Engineer: The target is a BON domain-containing protein from Acidiphilium: MPKTRPTASGGRLPWFVEPNAISVTVEGGAVRLSGTVHSPHERNLAATTAWSAPGTITVDNNITVS

The starting design is a 93-residue minibinder: SSKASELMTTLLTKFAVKIMRLLEQATEDSIEEVKEEAEKILDKAIKKVAEEFGEETVKEFKKHVKKVLKFIAKEVGGKIAEEIVKYLEKLLD

Predicted structure:
């Protein structure tokens, strides 16, 4: 559990607002994932979500966990 | 269209990771701020789909978003994540 709190108001949350942690390339049914996330859960979710999306035929998951 | 499917896949996947990251760090003290930020992320994705492909595609996108939100709630677990996911699901109704 984190030891620090985000702000209570709708200000910026630096660790929350790095939304471009991953790159997604989609060509027809082929999905390629890359980038860096904080946890295996995030990496697995990216792949699961890509597989569940309409028209996905393959997923190449190159995301790293740091 | 195939371009609509590509956009939905991209937006769904990026949305899922962003939301999971928020929920993994949410606390009793931050829950309202997390709801607000998650709503902004969701609204931006919906607007992008609407602008590119129109309202029928938005309806399909929302169905997929609901499925992703349910999965995220199970993976993160706990009452805080469940409350935030329920909030977001109501916005999709």
């Amino acid at each position: 559990m984190p030891k620090t709190r985000p702000t209570a108001s709708g200000g910026r949350l630096p660790w929350f607002v790095e939304p471009n942690a991953i790159s997604v390339t989609v060509e027809g049914g082929a999905v390629r994932l890359s980038g860096t996330v904080h946890s295996p859960h995030e990496r697995n979710l990216a792949a699961t979500t890509a597989w569940s999306a309409p028209g996905t035929i393959t997923v190449d998951n190159n995301i790293t966990v740091s | 269209s195939s371009k609509a499917s590509e956009l939905m896949t991209t937006l769904l996947t990026k949305f899922a990771v962003k939301i999971m990251r928020l929920l993994e760090q949410a606390t009793e003290d931050s829950i309202e701020e997390v709801k607000e930020e998650a709503e902004k992320i969701l609204d931006k994705a919906i607007k992008k789909v609407a602008e590119e492909f129109g309202e029928e595609t938005v309806k399909e996108f929302k169905k997929h978003v609901k499925k992703v939100l349910k999965f995220i709630a199970k993976e993160v677990g706990g009452k805080i994540a469940e409350e935030i996911v329920k909030y977001l699901e109501k916005l999709l109704d």

Where do they meet?

Analyst: Binder helices 1 and 3 lie against a target helix that includes H41, E42, L45 and T49. Helix 1 also reaches target strand residues V24 and V26, and helix 3 the target loop at P54. All structures and binding outcomes here are predicted rather than measured.

Engineer: S5A: good idea or bad idea for binding?

Analyst: Good idea; predicted affinity rises, and A5 enters the working design. Serine and alanine at this helix 1 position both just graze target P54, so contacts don't explain it. Alanine may stabilize the helix.

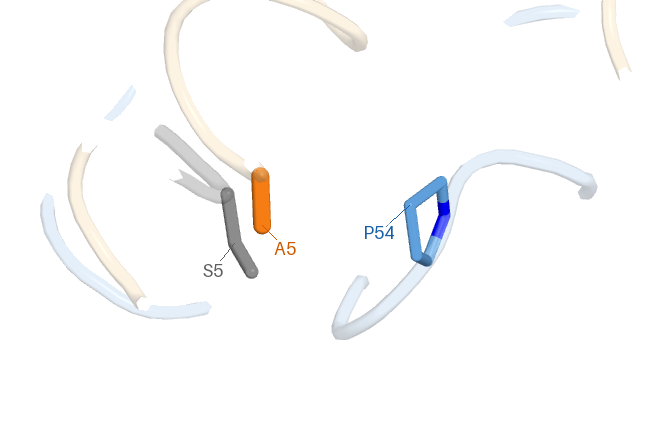
S5A beside target P54, with the old side chain gray, the new one orange and target residues blue. The close-ups each come from a single predicted structure, whose polar contacts are dashed; the description keeps to bonds found in a majority of the models.

Engineer: Would K14Y be a gain or a loss?

Analyst: A predicted loss, so K14 stays. On helix 1, tyrosine keeps lysine's contact with target V24, hydrogen-bonds to its backbone and reaches target I22. The binder also shifts, which may offset those additions.

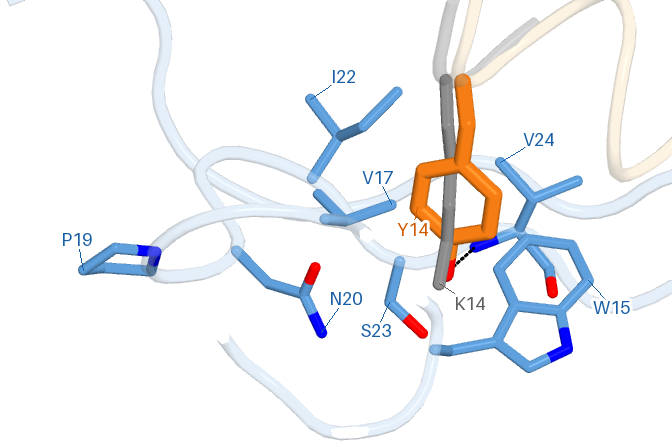
K14Y with target I22, S23 and V24.

Engineer: Is the binder improved by K48R?

Analyst: It appears not; predicted binding is about the same, and K48 stays. Neither side chain makes lasting target contact from this spot on helix 2.

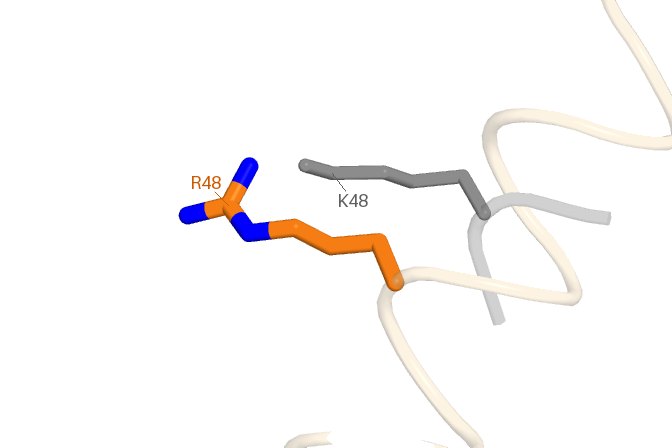
K48R, with no target residue near enough to draw.

Engineer: Verdict on V17L/M20Y?

Analyst: Beneficial in the prediction, and both helix 1 mutations are kept. Leucine retains valine's contacts with target I22 and A46 and adds E42. Tyrosine, like methionine, lies against target H41, E42 and L45. As the pose adjusts, binder E75 gains a hydrogen bond to target N44, while binder E24 loses one to target S39 but escapes the like charge of E42. Fuller packing and less repulsion may both help, though neither mutation can be credited alone.

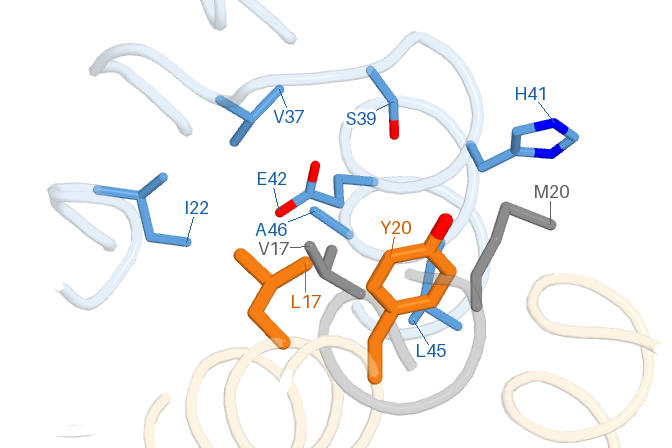
V17L/M20Y with target I22, H41, E42, L45 and A46.

Engineer: How should T13V/H64Y/V65L rank against the working design?

Analyst: Above it in predicted binding, so all three carry forward. On helix 1, valine replaces threonine's hydroxyl with a methyl, keeping target V24 and A46 and adding T49 and A50, a largely nonpolar patch that plausibly suits it. On helix 3, tyrosine extends histidine's contact with target P54 to S52 and A53. Position 65 has no lasting target contact either way.

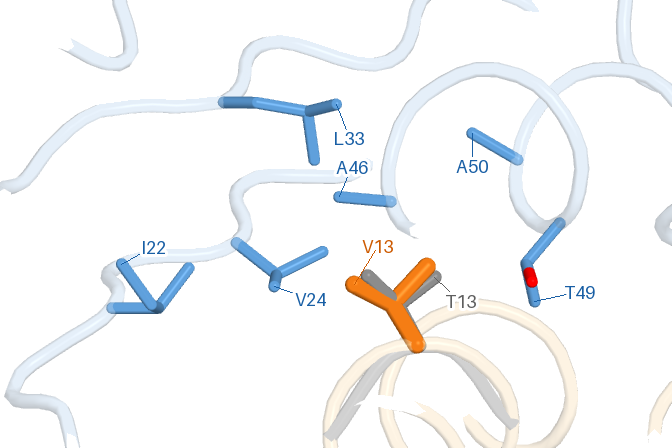
T13V among target V24, A46, T49 and A50.

Engineer: Is T10W/V13F/E33D good or bad news for binding?

Analyst: Bad news; predicted binding falls sharply, and the candidate is dropped. W10 on helix 1 still meets target V24, but F13 trades target V24 and A50 for I22 and L45. The binder shifts, and its E6 loses a hydrogen bond to the target's G28 backbone. Position 33 on helix 2 stays out of contact, so crowding by the rings is the likelier cause.

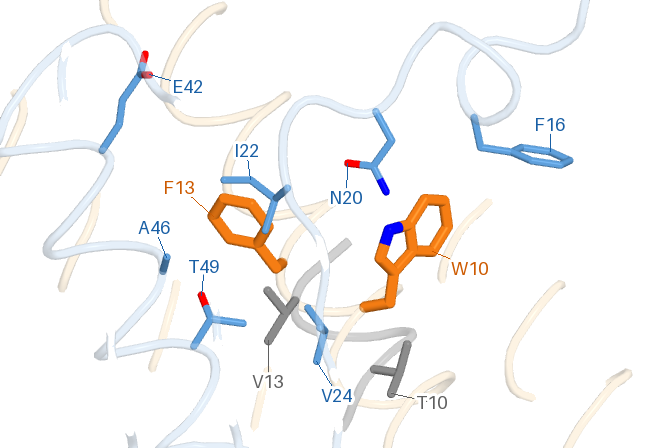
T10W/V13F with target I22, V24, A46 and T49.

Engineer: Is V13T/F71Y a good idea or a bad one?

Analyst: A bad one; modelled binding drops, and neither is kept. Threonine gives up target T49 and A50, while tyrosine on helix 3 keeps target T48 but exchanges T49 and S52 for L45. Each introduces a hydroxyl, which may be costly to bury.

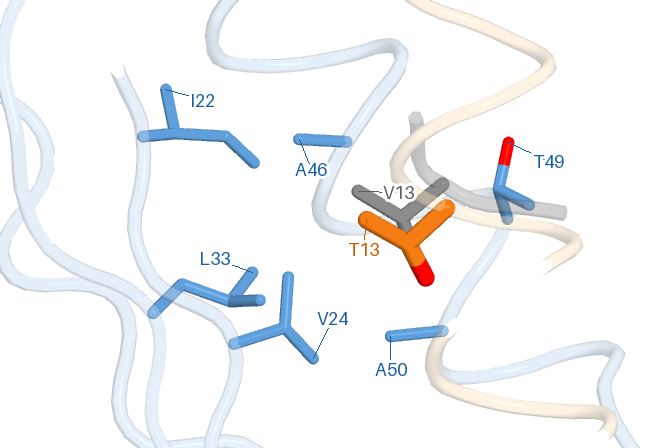
V13T among target V24, A46, T49 and A50.

Engineer: Gain or loss from Y20N/L22Y/E75D?

Analyst: A computed loss, so the working design stands. Binder N20 hydrogen-bonds to target H41 but loses E42. The shorter D75 on helix 3 keeps its hydrogen bond to target H41 but loses N44 and L45. On helix 1, Y22 makes a new contact with target L13, apparently too little compensation.

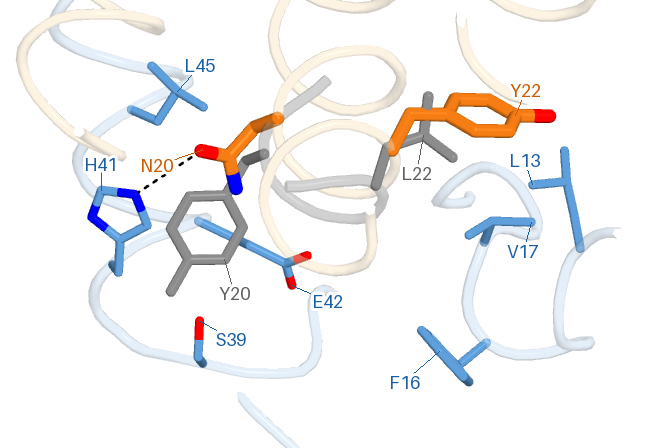
Y20N/L22Y with target L13, H41, E42 and L45.

Engineer: Does A16V improve the binder?

Analyst: It appears not; predicted binding worsens, and A16 stays. Both residues meet target L45 and T49 from helix 1, but with valine, binder K14 leaves target V24 and binder I72 leaves target L45. The branched side chain may be too bulky here.

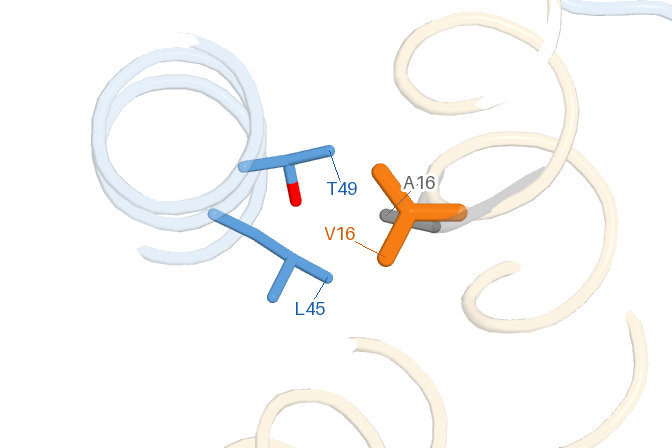
A16V facing target L45 and T49.

Engineer: What is the verdict on A5F/A16M/Q25M?

Analyst: Strongly detrimental in the prediction; none of these helix 1 mutations is kept. F5 spreads beyond target P54 to V26, A53, G55 and T56, but M16 loses target T49 and only brushes L45. M25 just skims target W15. The binder moves and loses its hydrogen bond to target G28, suggesting that the added bulk unseats the helix.

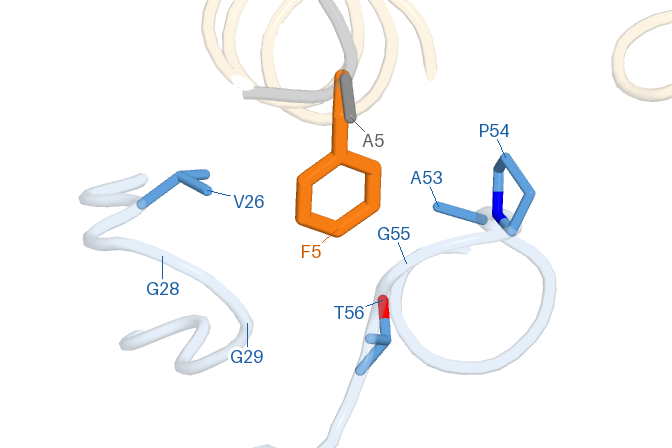
A5F with target V26, A53, P54, G55 and T56.

Engineer: Where does Y64V rank against the working design?

Analyst: About level in predicted binding, so Y64 stays. Valine holds target S52 and P54 but loses A53. The pose shifts, and new hydrogen bonds from binder S2 and E6 to the target backbone may balance what is lost.

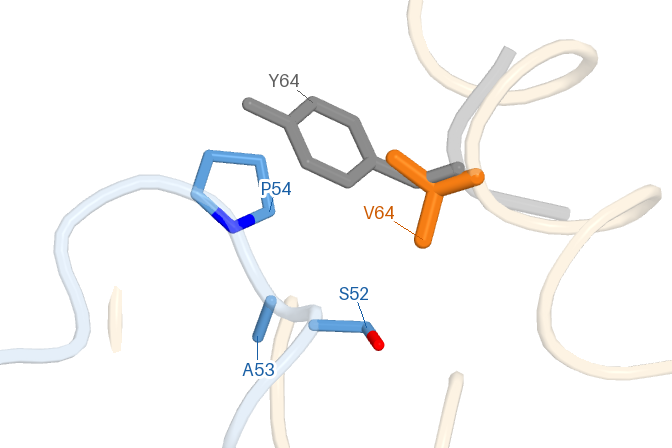
Y64V beside target S52, A53 and P54.

Engineer: Is F71W good or bad news?

Analyst: Bad news; computed binding suffers, and F71 remains. Both rings rest on target T48, T49 and S52, so the larger one finds no new partner. Binder E75 also fits less closely against target H41, which may contribute.

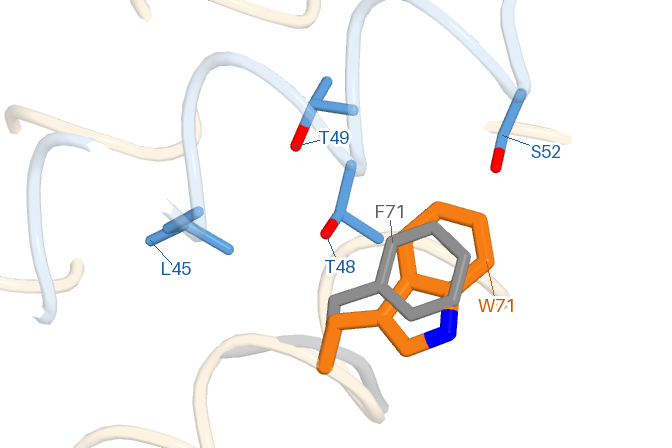
F71W with target L45, T48, T49 and S52.

Engineer: K18F/Y20I: good idea or bad?

Analyst: Bad; expected binding drops, and both are set aside. On helix 1, F18 loses lysine's faint contact with target F16. Isoleucine meets the same target residues as tyrosine, but binder R21 loses its hydrogen bond to target H38. Either mutation could be responsible.

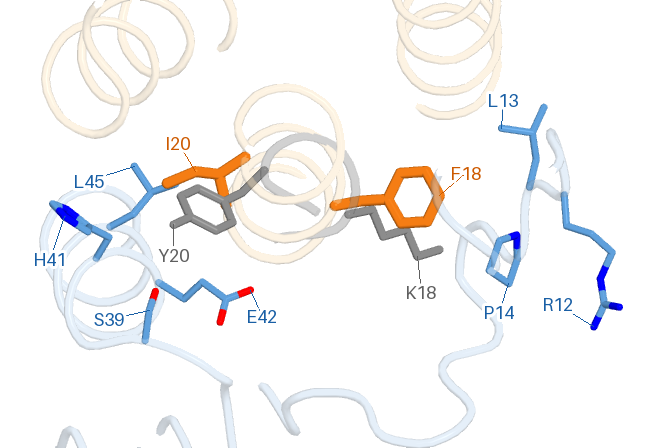
K18F/Y20I with target L13, H41, E42 and L45.

Engineer: Would Y20Q alone be a gain or a loss?

Analyst: A predicted loss, so Y20 stays. Glutamine keeps target E42 and L45 but loses H41. A broad ring probably covers this surface better than a flexible polar side chain.

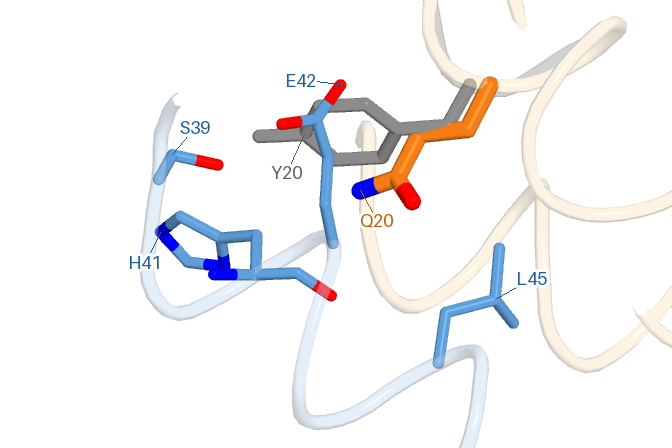
Y20Q with target S39, H41, E42 and L45.

Engineer: Is the binder improved by V13W/R21T?

Analyst: It appears not; predicted binding is far worse, and the candidate is discarded. No reliable pose emerges, so its contacts are unknown. Tryptophan may overfill valine's space, while threonine at 21 on helix 1 cannot replace arginine's salt bridge to target E42.

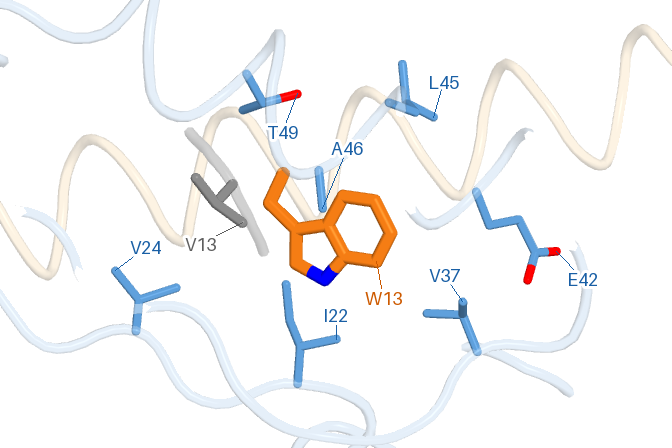
V13W with target I22, V24, L45, A46 and T49.

Engineer: Your verdict on V34L?

Analyst: Neutral in the prediction, and V34 stays. Neither residue engages the target consistently from helix 2.

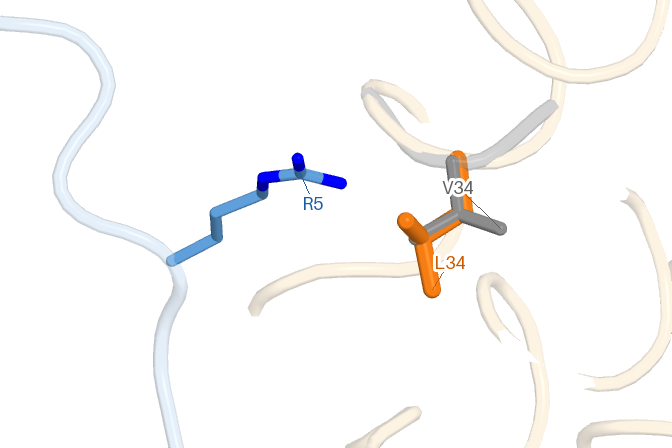
V34L with target R5, the old binder overlaid on the new pose.

Engineer: How does E33S/E36Q rank against the working design?

Analyst: Roughly level in computed binding, so it isn't adopted. These helix 2 positions lack stable target contacts before and after. Binder R21 loses its hydrogen bond to target H38, suggesting that this bond alone is not decisive.

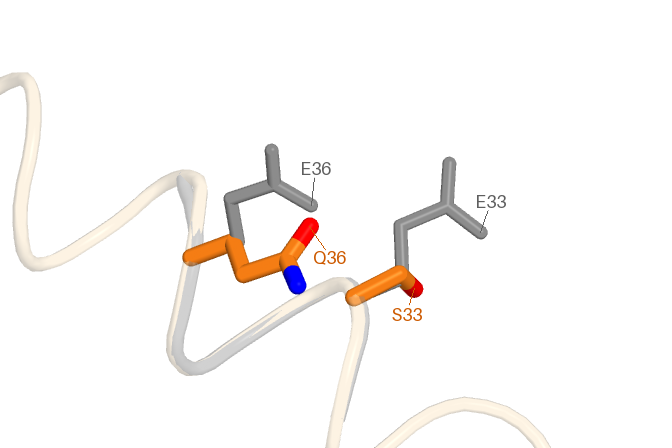
E33S/E36Q, the old binder overlaid on the new pose, with no target residue near enough to draw.

Engineer: Which design comes out best overall?

Analyst: The one carrying S5A/T13V/V17L/M20Y/H64Y/V65L, with a confidently modelled interface and far better predicted binding than the start: SSKAAELMTTLLVKFALKIYRLLEQATEDSIEEVKEEAEKILDKAIKKVAEEFGEETVKEFKKYLKKVLKFIAKEVGGKIAEEIVKYLEKLLD

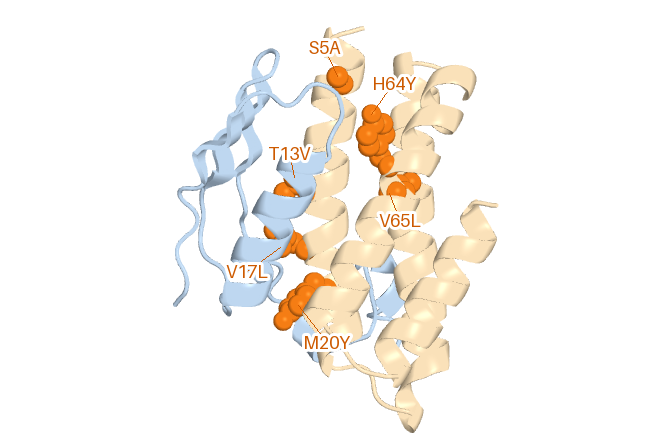
The final complex, target pale blue and binder pale orange, with side chains that differ from the start as orange spheres.

Engineer: What does this target want from a binder?

Analyst: The predictions favor a closely fitted, largely nonpolar face on helix 1: alanine at 5 beside target P54, valine at 13 between target V24 and A46, alanine at 16 against target L45 and T49, and leucine at 17 by target I22. Tyrosine at 20 covers target H41, E42 and L45. On helix 3, they favor phenylalanine at 71 over target T48, T49 and S52, while position 64 accepts tyrosine or valine.

Around that core, the favored design keeps long polar side chains: binder E6 reaches the target's G28 backbone, binder R21 pairs with target E42, and binder E75 hydrogen-bonds to target H41 and N44.

The predictions argue against extra bulk at binder positions 13, 16 and 71, tyrosine at 14, and polar amides at 20, though the evidence at 13 comes only from combined mutations. The helix 2 mutations tried apart from other changes make little difference, and added contacts can come with weaker predicted binding when the rest of the interface is disturbed.